The starting design is a 79-residue minibinder that lays a β-sheet and a helix against its target, heat shock protein family B (small), member 11, from Strigomonas culicis. The structures and outcomes described here all come from computer modelling and have not been verified by experiment.

The target sequence, which may be a single domain of the protein: MPSQRINLDVSFITFHDDECPGSNITDKNSKTFVVTTGGYPQEVLLVTRASSAKFAKITMVFEGVKDFVLEKCRVNETAFEVIAERSLPMGDGKEGKQRQTEVLDLDPESVGKDIRMLRLRILSGYKDFAAIFNVDAIGEESEQQMVVLESRPEVNL

The starting binder: GIRYVNLSDEELALALRAIAELRRAPNVEIKLVQKDRARNTVAIEFRRGGRTYNATVYRDGDVEISDRSLFKERARSNQ

Here is the predicted structure of the unmutated complex.
């Protein structure tokens, strides 16, 4: 089963910075980042560019994050459900680096199956602000079905 | 800029007192005032001298200021 990068777009964020657009989170460029406004929680909503995807691995790179929750919403669903809760140490400072890298391995046939959206919730941090450098995902994208619009489905009660 | 979020009357009073204190310095521009639900504080984003700050206003009226521009500079240099 081929693993490929899943294209994610930022649909919503709770903070704004003209110099650091939300698209920096998913541009696959380790030199770009966003910084939250002061306080918590802060949220990022990510949507697959394809109709859905099977997620095998999610990599997130932060600075200043303590507690976060990553949630998913499957295609044809409206509820988010938690796929990871983490409490991170304040970066190890090794070689002067303050970045926090979190890698989540998912079973694309169960937990990672048929995902349409991810919601990253930063619940707390070591400072008033946090930075997000990247959210990257690997797996298999699904194409949108061609739907013949000849009739409406019967509504089941 | 945005100067309003949904605050209780008590939170608004805290915010207004903190803003008055911040504005004792010249060239302070308030950008955003909102509830920090995680800490039960009021967060005030303001600019001064081309830099951006956050003022955290606690329920007892204490105010702590953090330098957002500095955090951003450190994040950039840590690449």
């Amino acid at each position: 089963m081929p693993s490929q990068r899943i294209n994610l777009d930022v649909s919503f964020i709770t903070f704004h910075d003209d110099e650091c657009p939300g698209s920096n989170i998913t541009d696959k460029n380790s030199k770009t980042f966003v910084v939250t406004t002061g306080g918590y929680p802060q949220e990022v909503l990510l949507v697959t560019r394809a109709s859905s995807a099977k997620f095998a691995k999610i990599t997130m790179v932060f600075e200043g994050v303590k507690d976060f929750v990553l949630e998913k919403c499957r295609v044809n669903e409206t509820a988010f459900e938690v796929i990871a809760e983490r409490s991170l140490p304040m970066g190890d400072g090794k070689e002067g680096k303050q970045r926090q890298t979190e890698v989540l391995d998912l079973d694309p046939e169960s937990v990672g199956k048929d995902i349409r959206m991810l919601r990253l919730r930063i619940l707390s941090g070591y400072k008033d602000f946090a930075a997000i450098f990247n959210v990257d995902a690997i797996g298999e994208e699904s194409e949108q079905q061609m739907v013949v619009l000849e009739s409406r489905p019967e509504v089941n009660l | 800029g945005i100067r309003y979020v949904n605050l209780s009357d008590e939170e608004l009073a805290l915010a207004l007192r903190a803003i008055a204190e911040l504005r004792r310095a010249p060239n302070v521009e308030i950008k955003l005032v909102q509830k920090d639900r995680a800490r039960n504080t009021v967060a005030i984003e303001f600019r001064r001298g081309g830099r951006t700050y956050n003022a955290t206003v606690y329920r007892d009226g204490d105010v702590e200021i953090s330098d957002r521009s500095l955090f951003k500079e450190r994040a950039r240099s840590n690449q």

The end of the binder's second strand and the following loop, Asp36 to Ala38, hydrogen-bond to the backbone of target Tyr40. Nearby, binder Arg39, Asn54, Thr56 and Ser66 gather around target Asp128. The binder's second helix runs across target Phe33, Val35 and Phe129 and reaches the acidic pair Asp17 and Glu19.

Each trial mutates the parent sequence, meaning the best binder so far, and is judged against it.

Q: Could p.Ser66Leu weaken the interaction with the target?

A: Yes, it likely does. Ser66, on the binder's fifth strand, hydrogen-bonds to target Asp128 and rests against Phe129. Leucine touches both but has no hydroxyl, so the carboxylate trades a polar partner for a hydrocarbon, which probably explains the setback. Serine stays.

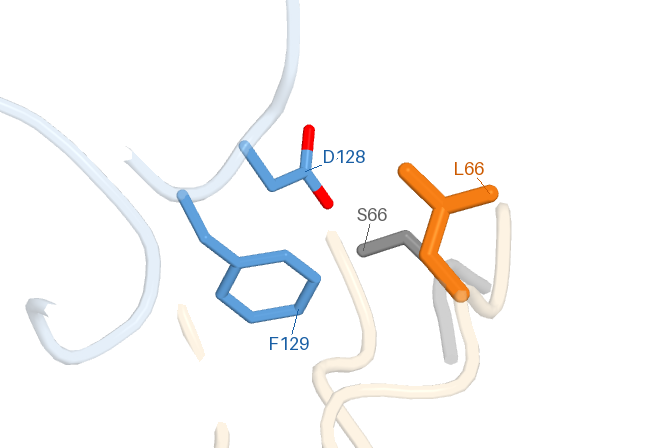
p.Ser66Leu beside target Asp128 and Phe129, with the old side chain in gray, the new one in orange and target residues in blue. Only one of the repeated predictions is pictured each time, with dashes for its possible hydrogen bonds; the description keeps to bonds found in a majority of the models.

Q: Where does the p.Arg76Phe variant land relative to the parent sequence?

A: Below it, by prediction. Binder Arg76, late in the second helix, lies against target Phe33. Phenylalanine keeps that contact without finding another, while binder Lys72 slips off Phe33 and Ala38 loses its backbone bond to target Tyr40. A flexible, charged side chain may fit here better than a ring, and arginine is retained.

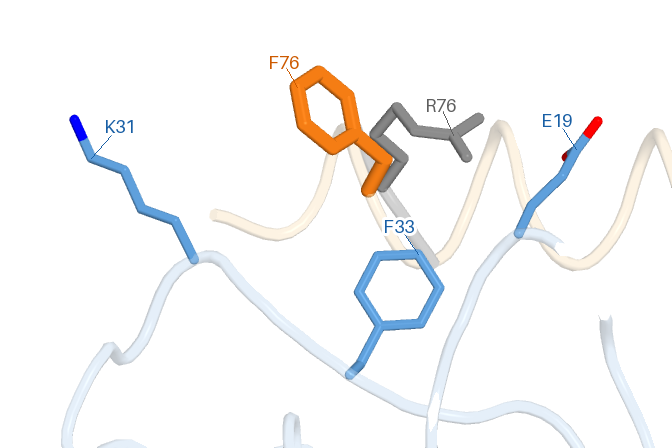
p.Arg76Phe with target Glu19, Lys31 and Phe33.

Q: Does p.Phe71His weaken or strengthen the binder's association with the target?

A: It is predicted to weaken it severely, and is discarded. From the second helix, binder Phe71 covers a largely nonpolar patch made of target Val35, Lys127, Phe129, Ala130 and Ala131. With histidine, the model cannot place the binder reliably. A smaller, more polar ring is presumably a poor cover for that surface.

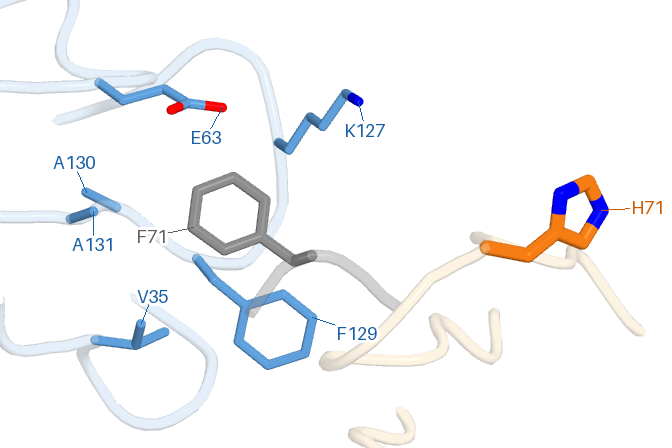
p.Phe71His laid onto the parent's pose, with target Val35, Lys127, Phe129, Ala130 and Ala131.

Q: Could p.Phe71Lys weaken the interaction?

A: Very likely, and by a lot. Again no trustworthy binding arrangement emerges. Lysine has a hydrocarbon stem, but it lacks a flat face and would bring a charge to the patch around target Val35 and Phe129. Both substitutions suggest a need for nonpolar bulk, so Phe71 remains.

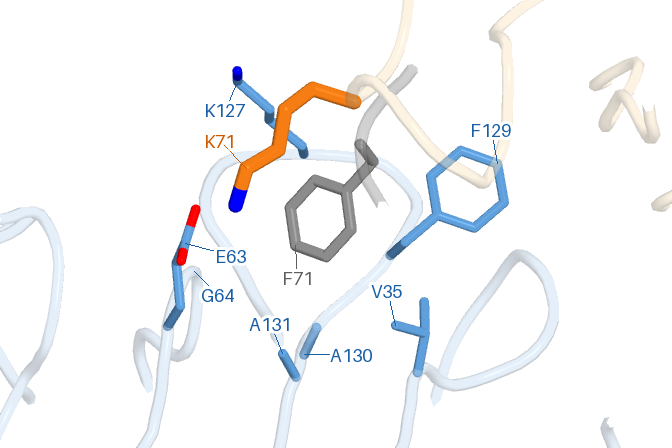
p.Phe71Lys laid onto the parent's pose, with target Val35, Glu63, Phe129 and Ala131.

Q: How does p.Ala75Val compare with the parent sequence?

A: It is predicted to be on par. Binder Ala75, a helical turn beyond Phe71, touches only target Phe33, whereas valine also reaches Ala131 and Phe133. Meanwhile, binder Phe71 lets go of Ala131, and Asn54 and Thr56 lose their hydrogen bonds to target Asp128. The gains and losses may cancel, and the parent sequence is unchanged.

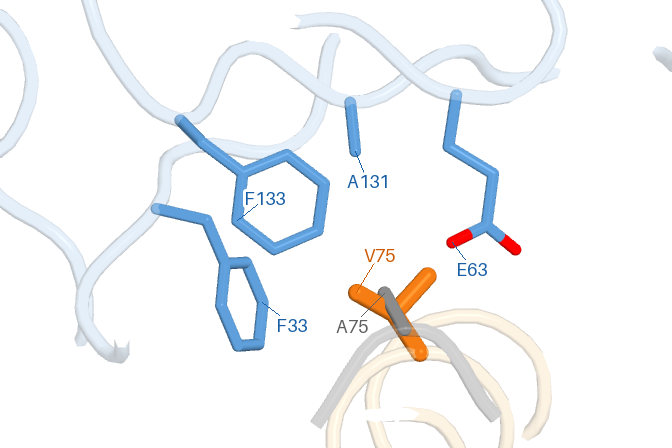
p.Ala75Val with target Phe33, Ala131 and Phe133.

Q: Does p.Ala38Phe + p.Asp67Ile weaken or strengthen the association?

A: The model expects it to weaken. In the binder's loop, Phe38 still leans on target Tyr40 and reaches Ser124, but lacks the backbone hydrogen bonding that alanine makes with Tyr40. Position 67, on the fifth strand, only grazes target Phe129 with either side chain, so isoleucine has little to bury. Neither mutation can be blamed individually, and both are dropped.

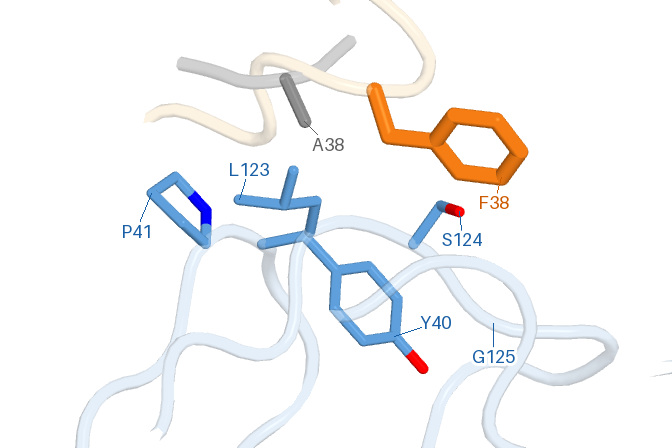
p.Ala38Phe with target Tyr40, Pro41 and Ser124.

Q: Could p.Arg68Phe weaken the interaction?

A: Yes, the predicted loss is large, and the complex no longer settles into a dependable pose. Binder Arg68, early in the second helix, forms a salt bridge with target Asp17, hydrogen-bonds to the backbone of Val35 and Thr36, and lies along Val35 and Phe129. Phenylalanine could supply packing, but neither the charge nor the hydrogen-bond donors. Arginine is kept.

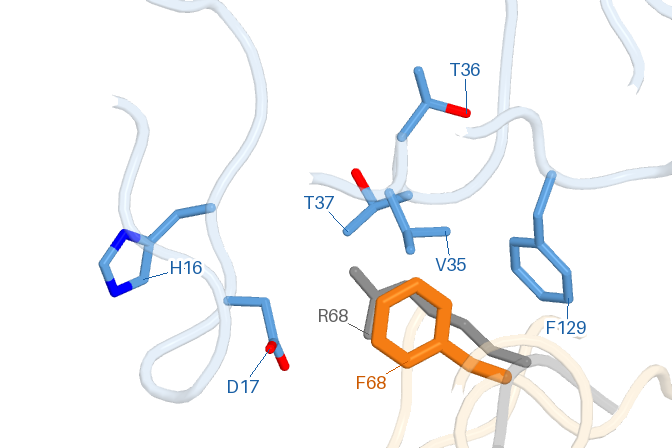
p.Arg68Phe with target Asp17, Val35, Thr36 and Phe129.

Q: Where does p.Gln34Lys + p.Arg37Glu land relative to the parent sequence?

A: Above it in the predictions, so both mutations are carried forward. On the binder's second strand, Gln34 hardly reaches the target, whereas lysine hydrogen-bonds to the backbone of target Gly38 and packs against Gly39. Glycine loops leave their carbonyls accessible, which may suit a long donor. Binder Glu37 preserves the backbone pairing with target Tyr40 and adds contact with Pro41.

The mutations arrive together, so the credit cannot be divided. Binder Ala38 loses its backbone bond to Tyr40 here too, which cautions against blaming earlier setbacks on that bond alone.

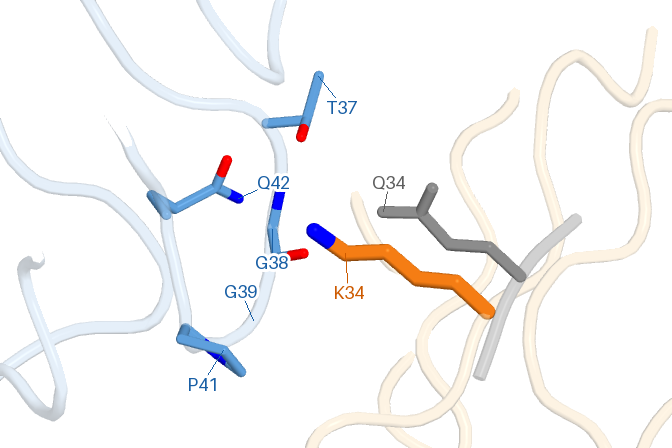
p.Gln34Lys with target Thr37, Gly38, Gly39 and Pro41.

Q: Does p.Arg68Leu + p.Phe71Met weaken or strengthen the association?

A: It is expected to weaken it drastically, with no credible pose for the complex. Leucine cannot reproduce arginine's bonds to target Asp17 and the nearby backbone. Methionine is nonpolar, but replaces the rigid ring over target Val35 and Phe129 with a flexible chain. The pair is rejected, though it cannot tell us whether methionine alone would be tolerated.

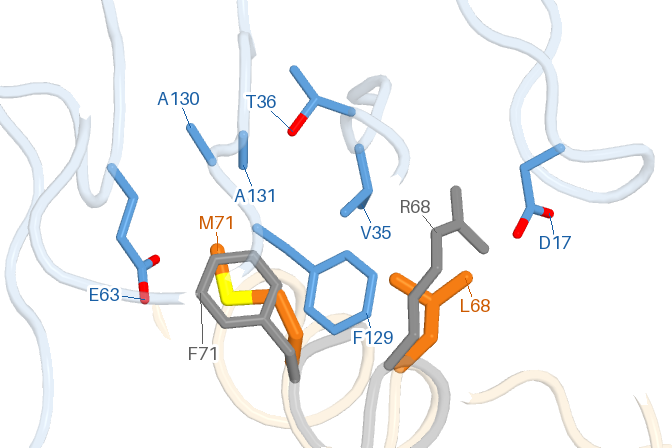
p.Arg68Leu + p.Phe71Met with target Asp17, Val35, Thr36 and Phe129.

Q: Could p.Arg76Lys weaken the interaction?

A: Unlikely; predicted binding stays similar. Lysine lies against target Phe33 just as arginine does. Read alongside the phenylalanine trial, this suggests that either long, positive side chain will serve. With no clear gain, the parent sequence keeps Arg76.

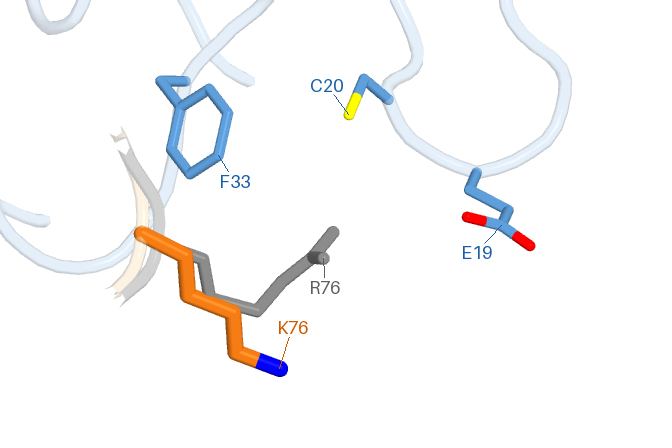
p.Arg76Lys with target Glu19, Cys20 and Phe33.

Q: Where does p.Arg68Met + p.Arg76Lys land?

A: Far below the parent sequence, according to the model, and it is set aside. Binder Lys76 still touches target Phe33 and makes little difference on its own, which points to position 68. Methionine keeps the packing against target Val35 and Phe129 but gives up the Asp17 salt bridge and the backbone hydrogen bonds. This is good evidence that arginine's polar tip matters and its stem is not enough.

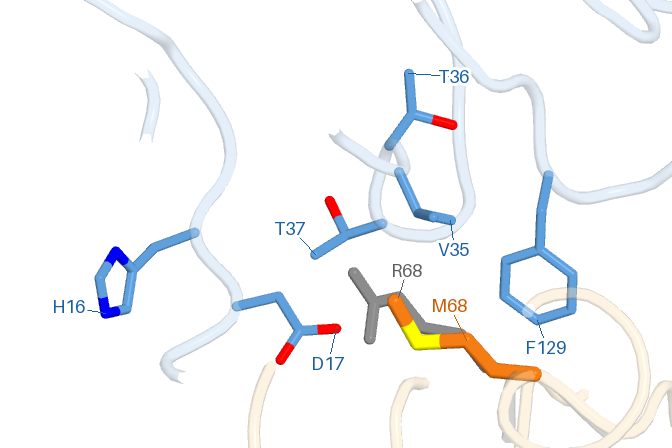
p.Arg68Met with target Asp17, Val35, Thr36 and Phe129.

Q: Does p.Glu37Leu + p.Arg68Glu weaken or strengthen the association?

A: The prediction is a sharp weakening, with the binder's placement left uncertain. Glutamate at 68 would face target Asp17 and backbone carbonyls with a negative charge and no hydrogen to donate. Leucine at 37 could in principle keep the backbone pairing with target Tyr40. The other results at 68 make that position the likelier cause, but neither mutation is isolated and neither is kept.

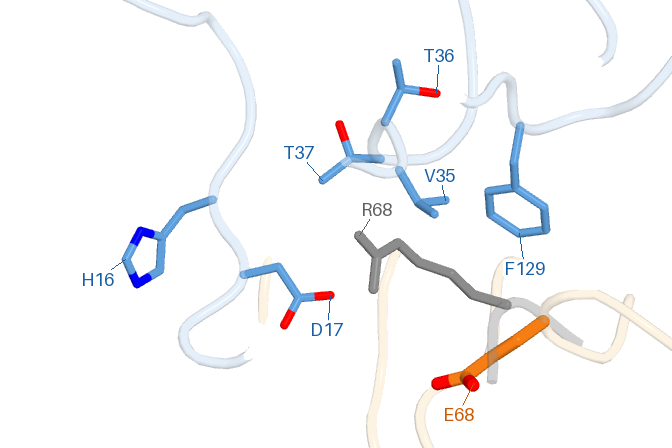
p.Arg68Glu laid onto the parent's pose, with target Asp17, Val35 and Thr36.

Q: Could p.Asp67Tyr + p.Lys72Met weaken the interaction?

A: Yes, heavily, in the model. Binder Lys72 reaches from the second helix to form salt bridges with target Asp17 and Glu19, its stem crossing Cys20, Phe33 and Val35. Methionine preserves the packing and loses the bridges. Tyrosine at 67, like aspartate, merely brushes target Phe129. The missing charge is the most plausible cause, although tyrosine may contribute, and the parent sequence stands.

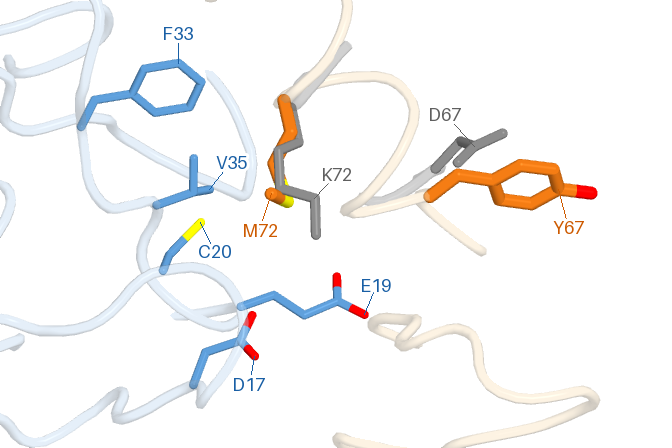
p.Asp67Tyr + p.Lys72Met with target Asp17, Glu19, Cys20, Phe33 and Val35.

Q: How does p.Ala75Leu + p.Gln79Arg compare with the parent sequence?

A: It is predicted to come out ahead and becomes the new parent sequence. Binder Leu75 offers target Phe33 a larger nonpolar surface than alanine does. At the binder's C-terminus, Arg79 keeps glutamine's packing and backbone hydrogen bond with target Lys31, but loses touch with Arg99 and Phe133.

Elsewhere, binder Arg68 gains contact with target Thr37, while Asn54 and Thr56 stop hydrogen-bonding to target Asp128. These contacts do not clearly explain the improvement, which belongs to the pair.

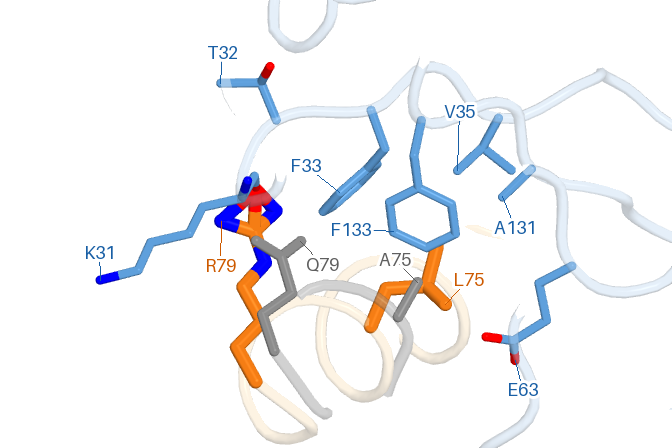
p.Ala75Leu + p.Gln79Arg with target Lys31, Phe33 and Phe133.

Q: Does p.Asn54Asp weaken or strengthen the association?

A: It is predicted to weaken it greatly. Asn54, on the binder's fourth strand, sits against target Gly38 and Phe129, and aspartate keeps only the Phe129 contact. Binder Lys34 also loses its hold on target Gly39 and Pro41. The two side chains are almost the same shape, so charge is the likely problem: a carboxylate is costly to bury, especially near target Asp128. Asparagine stays.

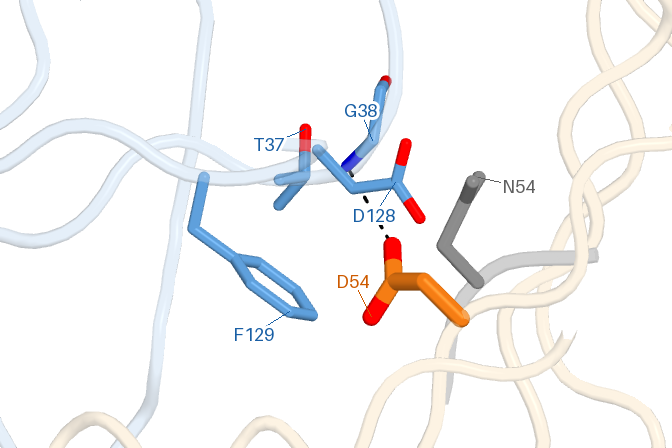
p.Asn54Asp with target Gly38, Asp128 and Phe129.

Q: Could p.Glu45Asp weaken the interaction?

A: Unlikely; it is predicted to strengthen it, and it joins the parent sequence. On the binder's third strand, Glu45 makes only glancing contact with target Thr37, while aspartate packs against it. The charge is the same, so the benefit probably comes from a shorter, less flexible side chain fitting more snugly.

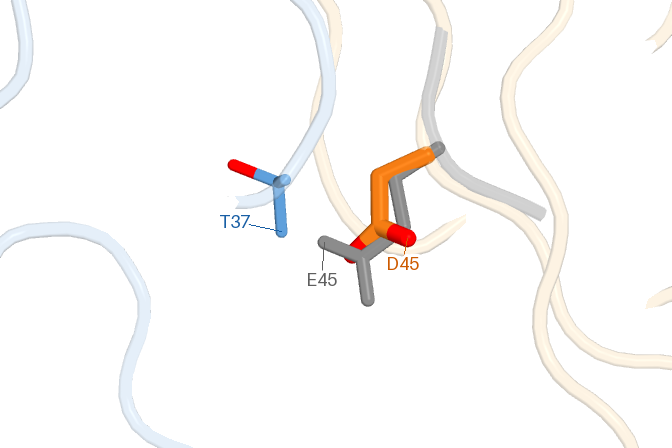
p.Glu45Asp with target Thr37.

Q: Where does p.Lys35Met land relative to the parent sequence?

A: About level with it, by prediction. Binder position 35 is on the second strand, but neither lysine nor methionine does more than skim target Tyr40. With so little contact, the choice seems to matter little, and lysine remains.

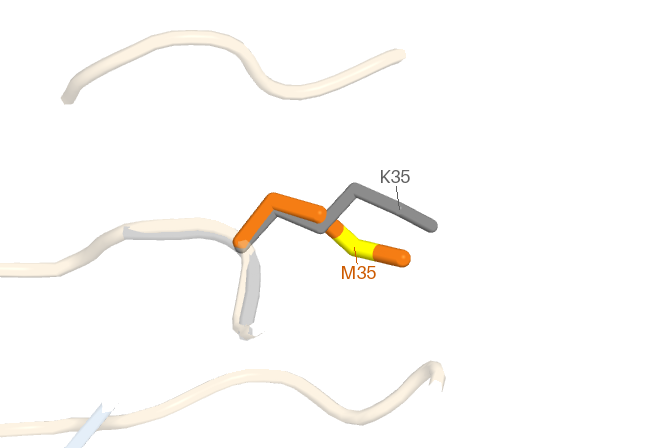
p.Lys35Met, with no target residue close enough to be drawn.

The best design overall carries p.Gln34Lys + p.Arg37Glu + p.Glu45Asp + p.Ala75Leu + p.Gln79Arg. It is predicted to be far better than the starting design, and its interface is modelled with confidence.

Its sequence: GIRYVNLSDEELALALRAIAELRRAPNVEIKLVKKDEARNTVAIDFRRGGRTYNATVYRDGDVEISDRSLFKERLRSNR

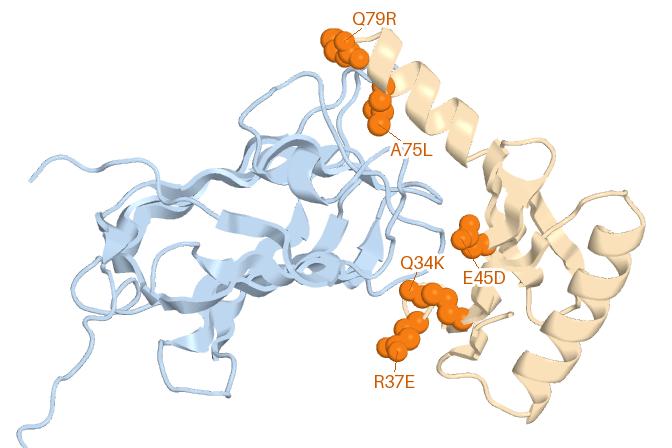
The final complex, with the target in pale blue, the binder in pale orange and side chains that differ from the start as orange spheres.

What does this target want from a binder? The predictions favor a helix that combines positive charge with nonpolar cover. That means arginine at binder position 68 for target Asp17 and the Val35–Thr36 backbone, phenylalanine at 71 over target Val35 and Phe129, and probably lysine at 72 for target Asp17 and Glu19. Beside target Phe33, position 76 takes arginine or lysine, while 75 accepts a small or medium aliphatic residue, with leucine favored in combination with Arg79.

On the binder's sheet, the predictions favor neutral polar residues near target Asp128 and Phe129, namely Asn54 and Ser66. Along the target's loop from Thr37 to Pro41, they favor a short Asp45 and the Lys34 and Glu37 pair, with the backbone bonds to target Tyr40 in place.

They argue against a polar or charged residue at binder position 71, a negative charge at 54, and a purely hydrophobic side chain at 66, 68 or 76, and probably at 72. At positions that hardly meet the target, such as 35 and 67, added hydrophobic bulk shows no predicted benefit.